Scientist: A methionine sits on a strand of our target, a phosphoesterase from Negativicutes, where a 63-residue minibinder is modelled to dock.

Target: MRIGIVSDSHGDTRIFEKMLAVHGAADAELWLHAGDFAPDADDLEALSEKRVIRVLGNCDLFVDGVYDETMVEVAGHRIFLTHGHLFNVRFDTAMLREAAREAGADIAVYGHTHVALEEHGEVTVLNPGSIARPRDEQRGSFMLVDLNAGESPQVNLIRI

Starting binder: QFHVIIYQRLKGEKKFTKEEYQKVIDKAKKYFGEDADVTVWQENINGKNYLVVEIVKPKKKKQ

A model of the two together, with the target as the first chain:
Amino acid sequence: MRIGIVSDSHGDTRIFEKMLAVHGAADAELWLHAGDFAPDADDLEALSEKRVIRVLGNCDLFVDGVYDETMVEVAGHRIFLTHGHLFNVRFDTAMLREAAREAGADIAVYGHTHVALEEHGEVTVLNPGSIARPRDEQRGSFMLVDLNAGESPQVNLIRI
Amino acid sequence: QFHVIIYQRLKGEKKFTKEEYQKVIDKAKKYFGEDADVTVWQENINGKNYLVVEIVKPKKKKQ
């Protein structure tokens, strides 16, 4: 199964048209949006005609008094999805890795830093970077990830 | 077959009414399509409580 991962779009909905035109992006059956801006996920849903699970979930705040912690289980993988601002991710990924491990996740997805990151391990940690406002290169970035049960995620970081 | 499970962490104990569960189902069908089979429950994972939403639907690829 292929999924898309995007983050930190900052209201730039036209960039999603460019992202979705990339070879293989139309094959993504599901998208994850790791925040900034959660409403941008609605624009991506409209453009892609696919489900976008955003930080705080696409079933966001079904009731009051929930944490802003979302997990997604798909294709035999459990993904811990957060923006990352509560896990000190500008410093390192240690708090995020531990939270994901405690939740039984094998993948952790975050944003916030605008810097792409791919760290494989017991918990594979992914940051797609910023599609709109990258801090690591001139071009924005996103990820296409192929998921198969019992296998490590196959990550393709794409610059546009 | 499209199969996704979404976990939303709850703060403390929450007792959901039948109406509240139905609102969750309706919201999930709005996002995933009215043809989606949606099941909702609560689960404890390592002392943390989650609202769990399971979505199953016939595969409709646009390829």
């Amino acid at each position: 199964m292929r999924i898309g991962i995007v983050s930190d779009s900052h209201g730039d909905t036209r960039i999603f048209e460019k992202m979705l035109a990339v070879h293989g992006a139309a094959d993504a059956e599901l998208w994850l949006h790791a925040g900034d801006f959660a409403p941008d996920a609605d624009d991506l849903e409209a453009l892609s005609e696919k489900r976008v699970i955003r930080v705080l979930g696409n079933c966001d705040l079904f009731v009051d008094g929930v944490y802003d912690e979302t997990m997604v289980e798909v294709a035999g993988h459990r993904i811990f999805l957060t923006h990352g601002h509560l896990f000190n991710v500008r410093f390192d990924t240690a708090m995020l890795r531990e939270a994901a491990r405690e939740a039984g996740a094998d993948i952790a997805v975050y944003g916030h830093t605008h810097v792409a990151l791919e760290e494989h391990g017991e918990v594979t940690v992914l940051n797609p970077g910023s599609i709109a406002r990258p801090r690591d290169e001139q071009r924005g970035s996103f990820m296409l990830v192929d998921l198969n049960a019992g296998e490590s995620p196959q990550v393709n970081l794409i610059r546009i | 077959q499209f199969h996704v499970i979404i976990y939303q962490r709850l703060k403390g104990e929450k007792k959901f009414t039948k109406e509240e569960y139905q609102k969750v189902i309706d919201k999930a069908k709005k996002y995933f399509g009215e043809d989606a089979d949606v099941t909702v429950w609560q689960e404890n994972i390592n002392g943390k409580n989650y609202l769990v939403v399971e979505i199953v639907k016939p595969k409709k690829k646009k390829q």

Colleague: That is target M71, whose backbone pairs with the binder's first strand. All structures and outcomes here are computed, not measured, and real binding may differ.

Scientist: Binder K14 grazes target D64, and binder I45 rests against target A103. Is the K14A/I45K variant predicted to bind worse?

Colleague: No, about equally. Binder A14 has no stable contact, and K45 sits near target R78, a like charge that seems tolerable. The start remains our working design.

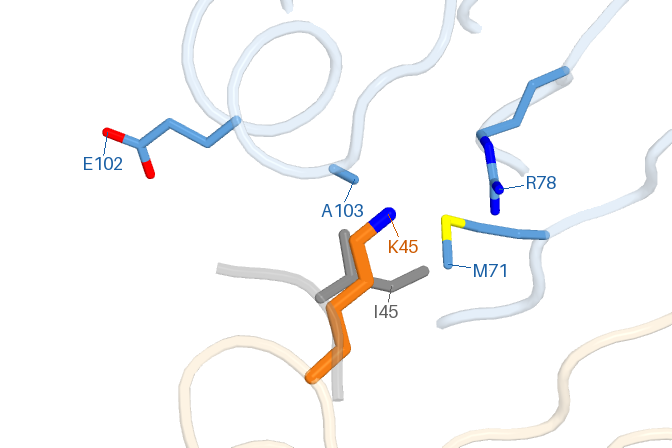
I45K near target M71, R78, E102 and A103, with the old side chain gray, the new orange and target residues blue. These views use one predicted model apiece and draw its polar contacts as dashes; the text follows the consensus of the predictions, so the two can differ.

Scientist: Binder Y7 lies against target M71 and hydrogen-bonds to E73 and R78, while binder V24 touches target F62. Does Y7D/V24F gain or lose affinity?

Colleague: It loses much predicted affinity, and no reliable pose emerges. Aspartate may repel target E73, or phenylalanine may crowd F62.

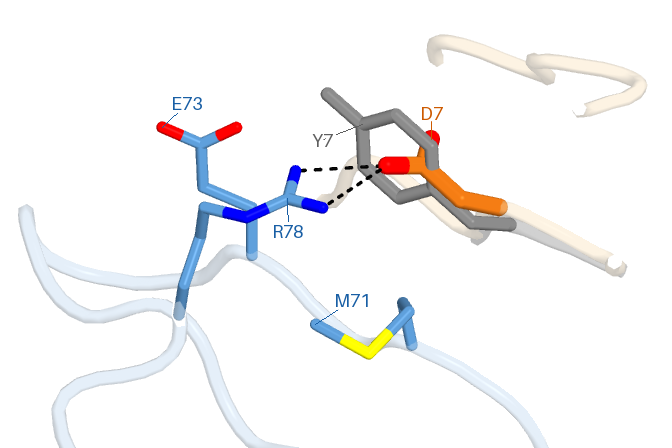
Y7D with target M71, E73 and R78.

Scientist: Binder Y50 hydrogen-bonds to target E69 and touches M71; binder L51 brushes target F62. Would Y50F/L51Y be an upgrade?

Colleague: No, the prediction is more of a wash. Binder F50 still meets target M71, while binder Y51 finds no lasting partner. The hydroxyl at position 50 appears dispensable.

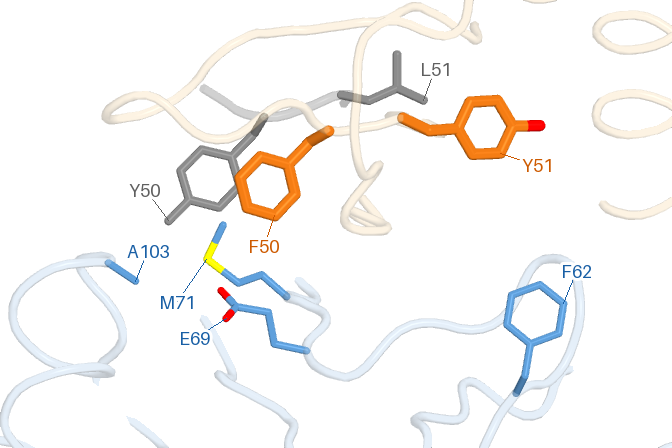
Y50F/L51Y with target F62, E69, M71 and A103.

Scientist: Binder F16 contacts target V63. Could F16Y/Y50W, which also enlarges the ring beside target M71, boost binding?

Colleague: No, predicted binding stays level. Binder W50 spans target E69, T70 and M71, but binder Y16 disengages. The broader contact brings no evident benefit here.

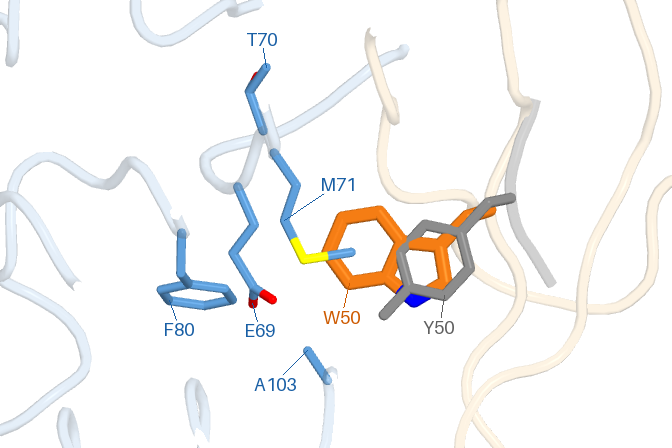
Y50W with target E69, T70 and M71.

Scientist: L51T/K62R replaces the leucine skimming target F62 and a lysine with no regular partner. Is it expected to bind worse?

Colleague: No, about equally. The pose shifts, but neither new residue holds a contact, so both positions are probably peripheral.

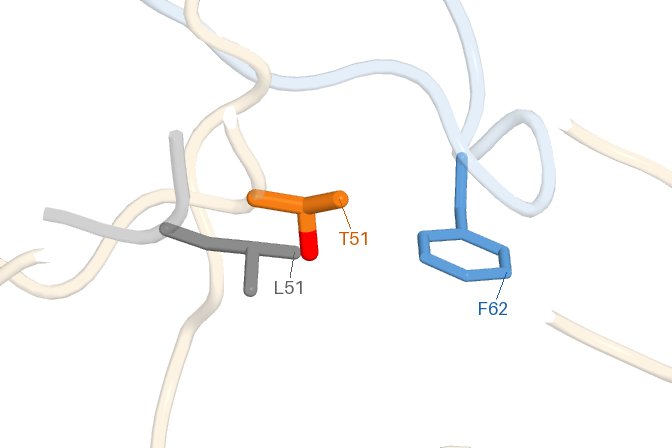
L51T with target F62.

Scientist: Binder V4, on the first strand, nestles against target V74. Tell me whether V4H gains or loses affinity.

Colleague: It loses heavily in the prediction, leaving no trustworthy pose. A larger, polar histidine probably fits this hydrophobic patch poorly.

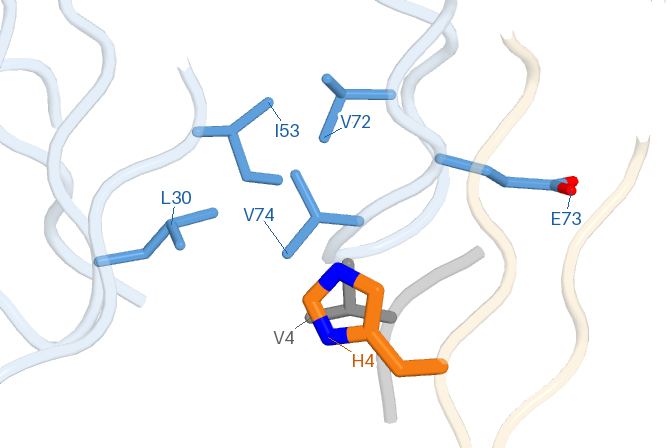
V4H with target L30, I53, V72 and V74.

Scientist: The binder's helical F32 leans on target R51, while binder K61 has no steady contact. Suppose someone swapped in F32R/K61A. An upgrade?

Colleague: No, a computed wash. The pose moves, and binder R32 hydrogen-bonds to the backbone of target E29, perhaps compensating for the lost ring.

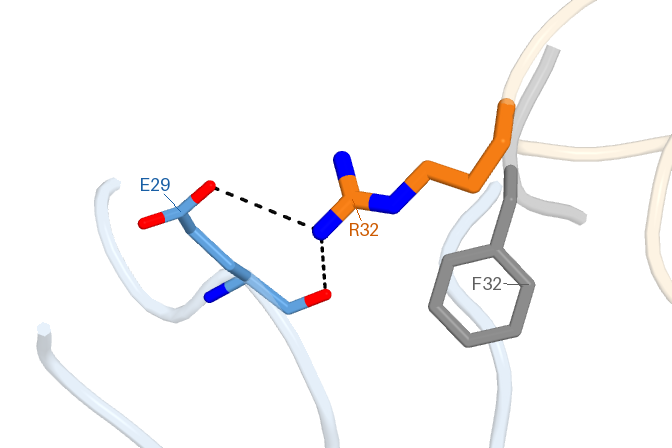
F32R with target E29, the old binder overlaid on the new pose.

Scientist: Binder R9 pairs backbones with target Y67 and forms a salt bridge with E69. Could R9S boost binding?

Colleague: No, modelled binding stays level. Binder S9 hydrogen-bonds to the backbone of target E69 instead, suggesting the salt bridge is replaceable.

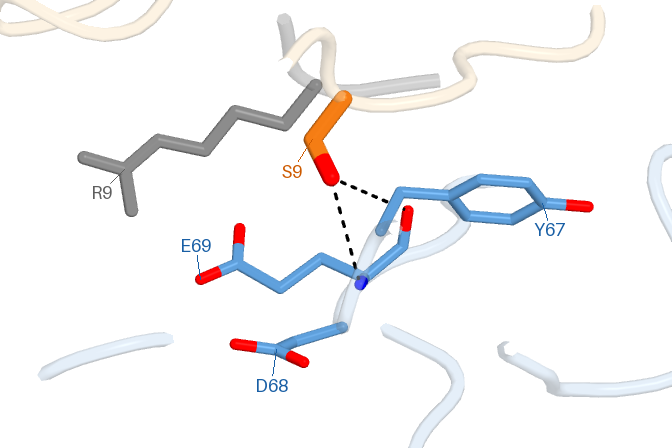
R9S with target Y67, D68 and E69.

Scientist: Is F16Y alone, at the loop residue touching target V63, expected to bind worse?

Colleague: No, about equally. The pose shifts, binder Y16 lacks a stable contact, and binder V24 and K27 leave target F62. Those contacts may contribute little.

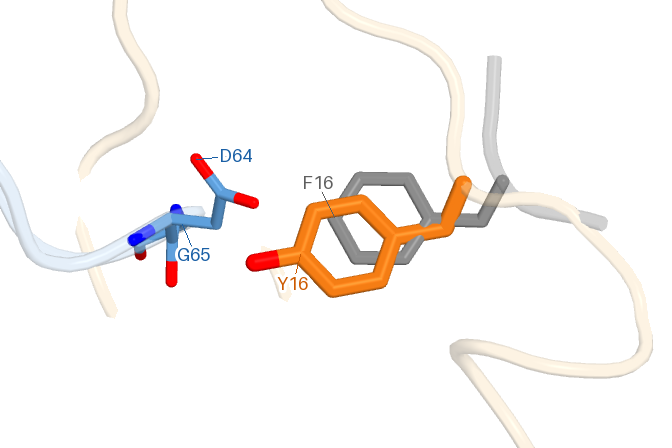
F16Y with target D64 and G65, the old binder overlaid on the new pose.

Scientist: Binder I5 touches target E73 and pairs with its backbone; binder F32 meets target R51. Does I5T/F32W gain or lose affinity against the start?

Colleague: It gains a great deal of predicted affinity and becomes the working design. Binder T5 keeps the backbone bond, and W32 reaches target L30 as well as R51. In the shifted pose, binder V4 also meets target L30, while binder R9 loses its salt bridge. The larger ring may bury more hydrophobic surface, and threonine suits strands, but their contributions cannot be separated.

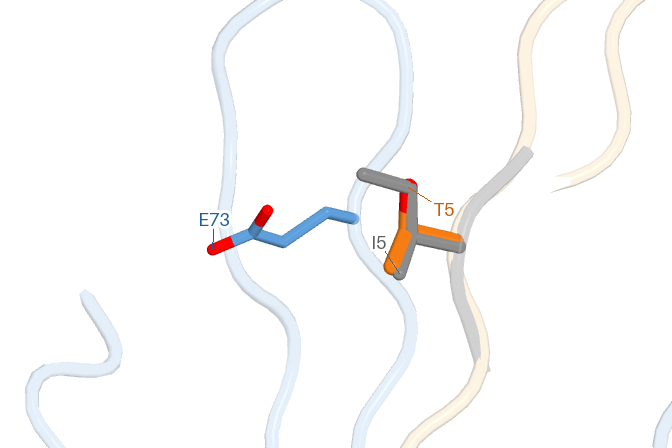
I5T with target E73.

Scientist: Binder Y50 now just rests on target M71, and binder K59, in a loop, forms a salt bridge with target E29. Would Y50W/K59R be an upgrade?

Colleague: Yes, a predicted upgrade, and both replacements carry forward. Binder W50 covers target T70 and M71; binder R59 keeps the bridge and also lies along target E29. Either added contact may help. Since Y50W brought no gain alongside F16Y, arginine or the altered pose could matter.

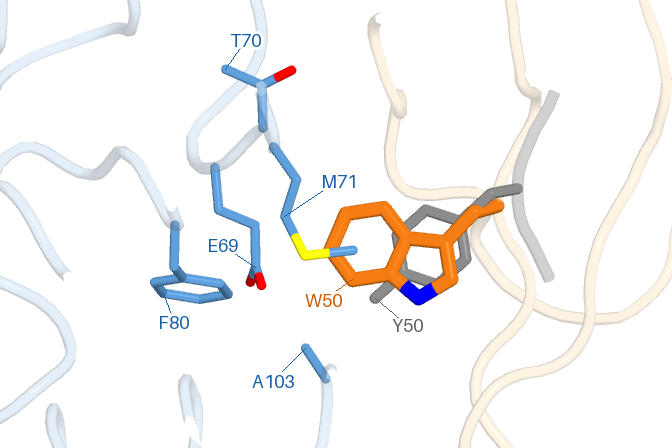
Y50W with target E69, T70 and M71.

Scientist: Binder R9 now only grazes target E69. Could R9P boost binding?

Colleague: Yes, it boosts predicted binding and joins the working design. Binder P9 fits against target Y67 and E69, and binder W50 also reaches E69. Proline often disrupts strands, but here its rigid ring may steady a useful backbone shape.

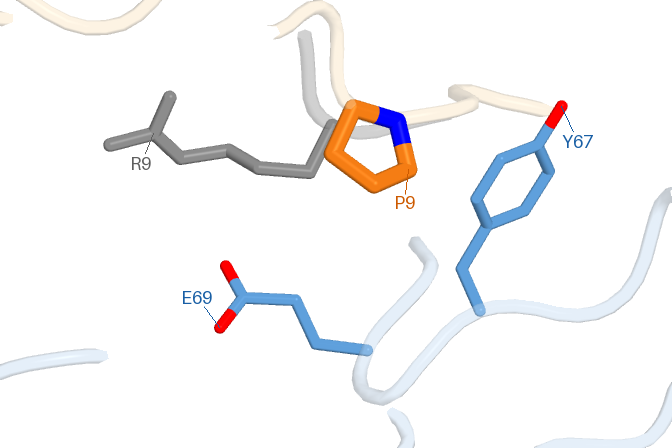
R9P with target Y67 and E69.

Scientist: Binder Y7 hydrogen-bonds to target E73 and R78, and binder Y31, in the helix, to target E45, R51 and V52. Is Y7L/Y31E predicted to bind worse?

Colleague: No, about equally, so the working design stands. Binder L7 loses those side-chain bonds but retains backbone pairing and contact with target M71 and E73. Binder E31 forms a salt bridge with target R51, possibly offsetting the losses.

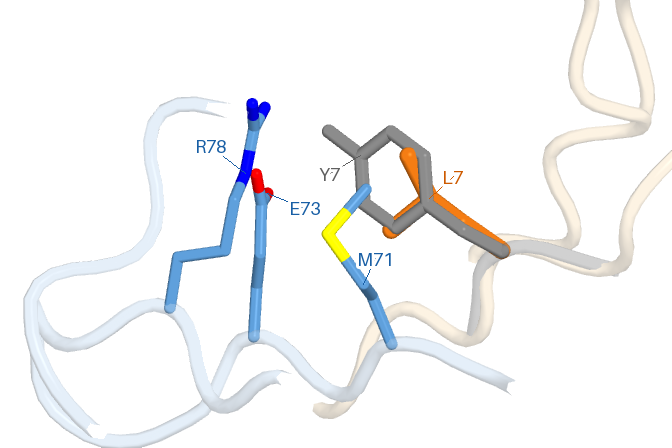
Y7L with target M71, E73 and R78.

Scientist: Binder Y31 also presses on target E45 and R51, and binder W32 on target L30, R51 and I53. Tell me whether Y31K/W32F gains or loses affinity.

Colleague: It loses predicted affinity and is dropped. Binder K31 forms a salt bridge with target E45, but tyrosine's bonds to R51 and V52 disappear. Binder F32 reaches only target R51. Uncovering target L30 and I53 may hurt, though either replacement could be responsible.

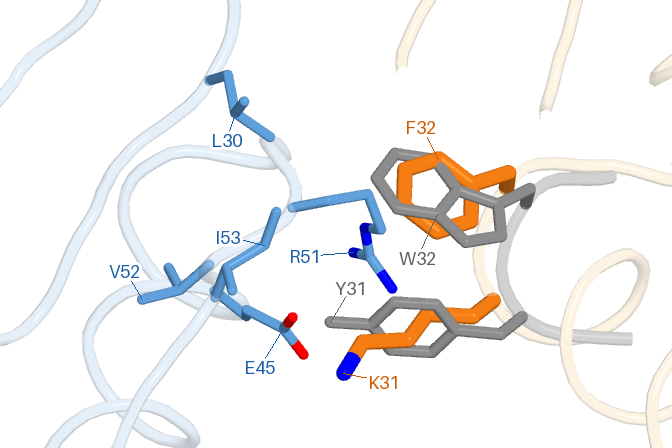
Y31K/W32F with target L30, E45, R51, V52 and I53.

Scientist: Suppose someone swapped in Y7L/P9S, replacing the tyrosine over target M71 and the proline against target Y67 and E69. An upgrade?

Colleague: No, a predicted downgrade, so it is not kept. Binder L7 preserves backbone pairing, but S9 disengages and W50 loses target E69 and T70. Leucine was tolerated alongside Y31E, so losing proline seems the likelier cause.

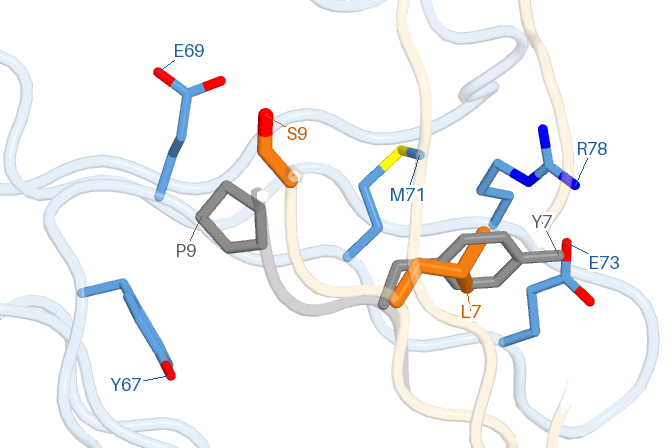
Y7L/P9S with target Y67, E69, M71, E73 and R78.

Scientist: Binder T5 pairs with target E73, and binder W50 covers target E69 through M71. Could T5N/W50K boost binding?

Colleague: No, predicted binding falls sharply, without a dependable pose. Asparagine may weaken the strand, and lysine lacks a ring to cover target M71; either could contribute.

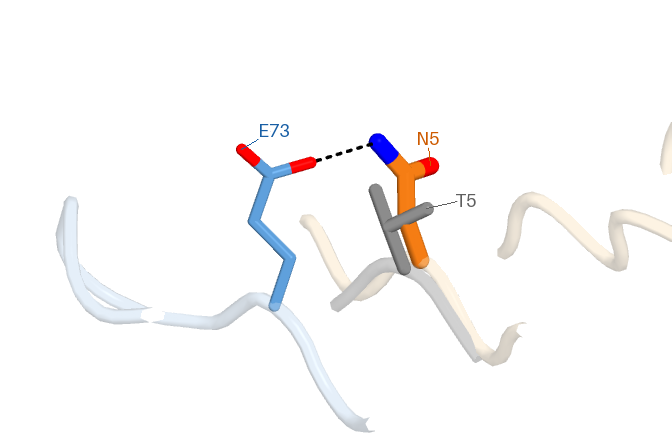
T5N with target E73.

Scientist: Which design comes out best overall?

Colleague: The one carrying I5T/R9P/F32W/Y50W/K59R, with a confidently modelled interface and far better predicted binding than the start.

Final binder: QFHVTIYQPLKGEKKFTKEEYQKVIDKAKKYWGEDADVTVWQENINGKNWLVVEIVKPRKKKQ

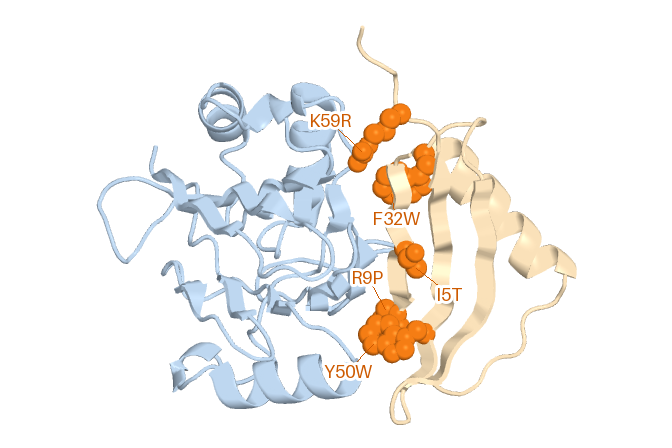
The final complex, with the target pale blue, the binder pale orange and side chains that differ from the start as orange spheres.

Scientist: What does this target want from a binder?

Colleague: The predictions favor a strand paired with target M71 and E73. Along it, the binder does best with a small hydrophobic residue at 4, a strand-friendly one such as threonine at 5, tyrosine or possibly leucine at 7, and proline at 9. Around it, they favor a combination of binder W32 over target L30, R51 and I53, an aromatic at 50 over target M71, and binder R59 beside target E29.

They argue against histidine at binder position 4. With less certainty, because these replacements came in pairs, they also discourage asparagine at 5, aspartate at 7, lysine at 50 and a smaller ring at 32.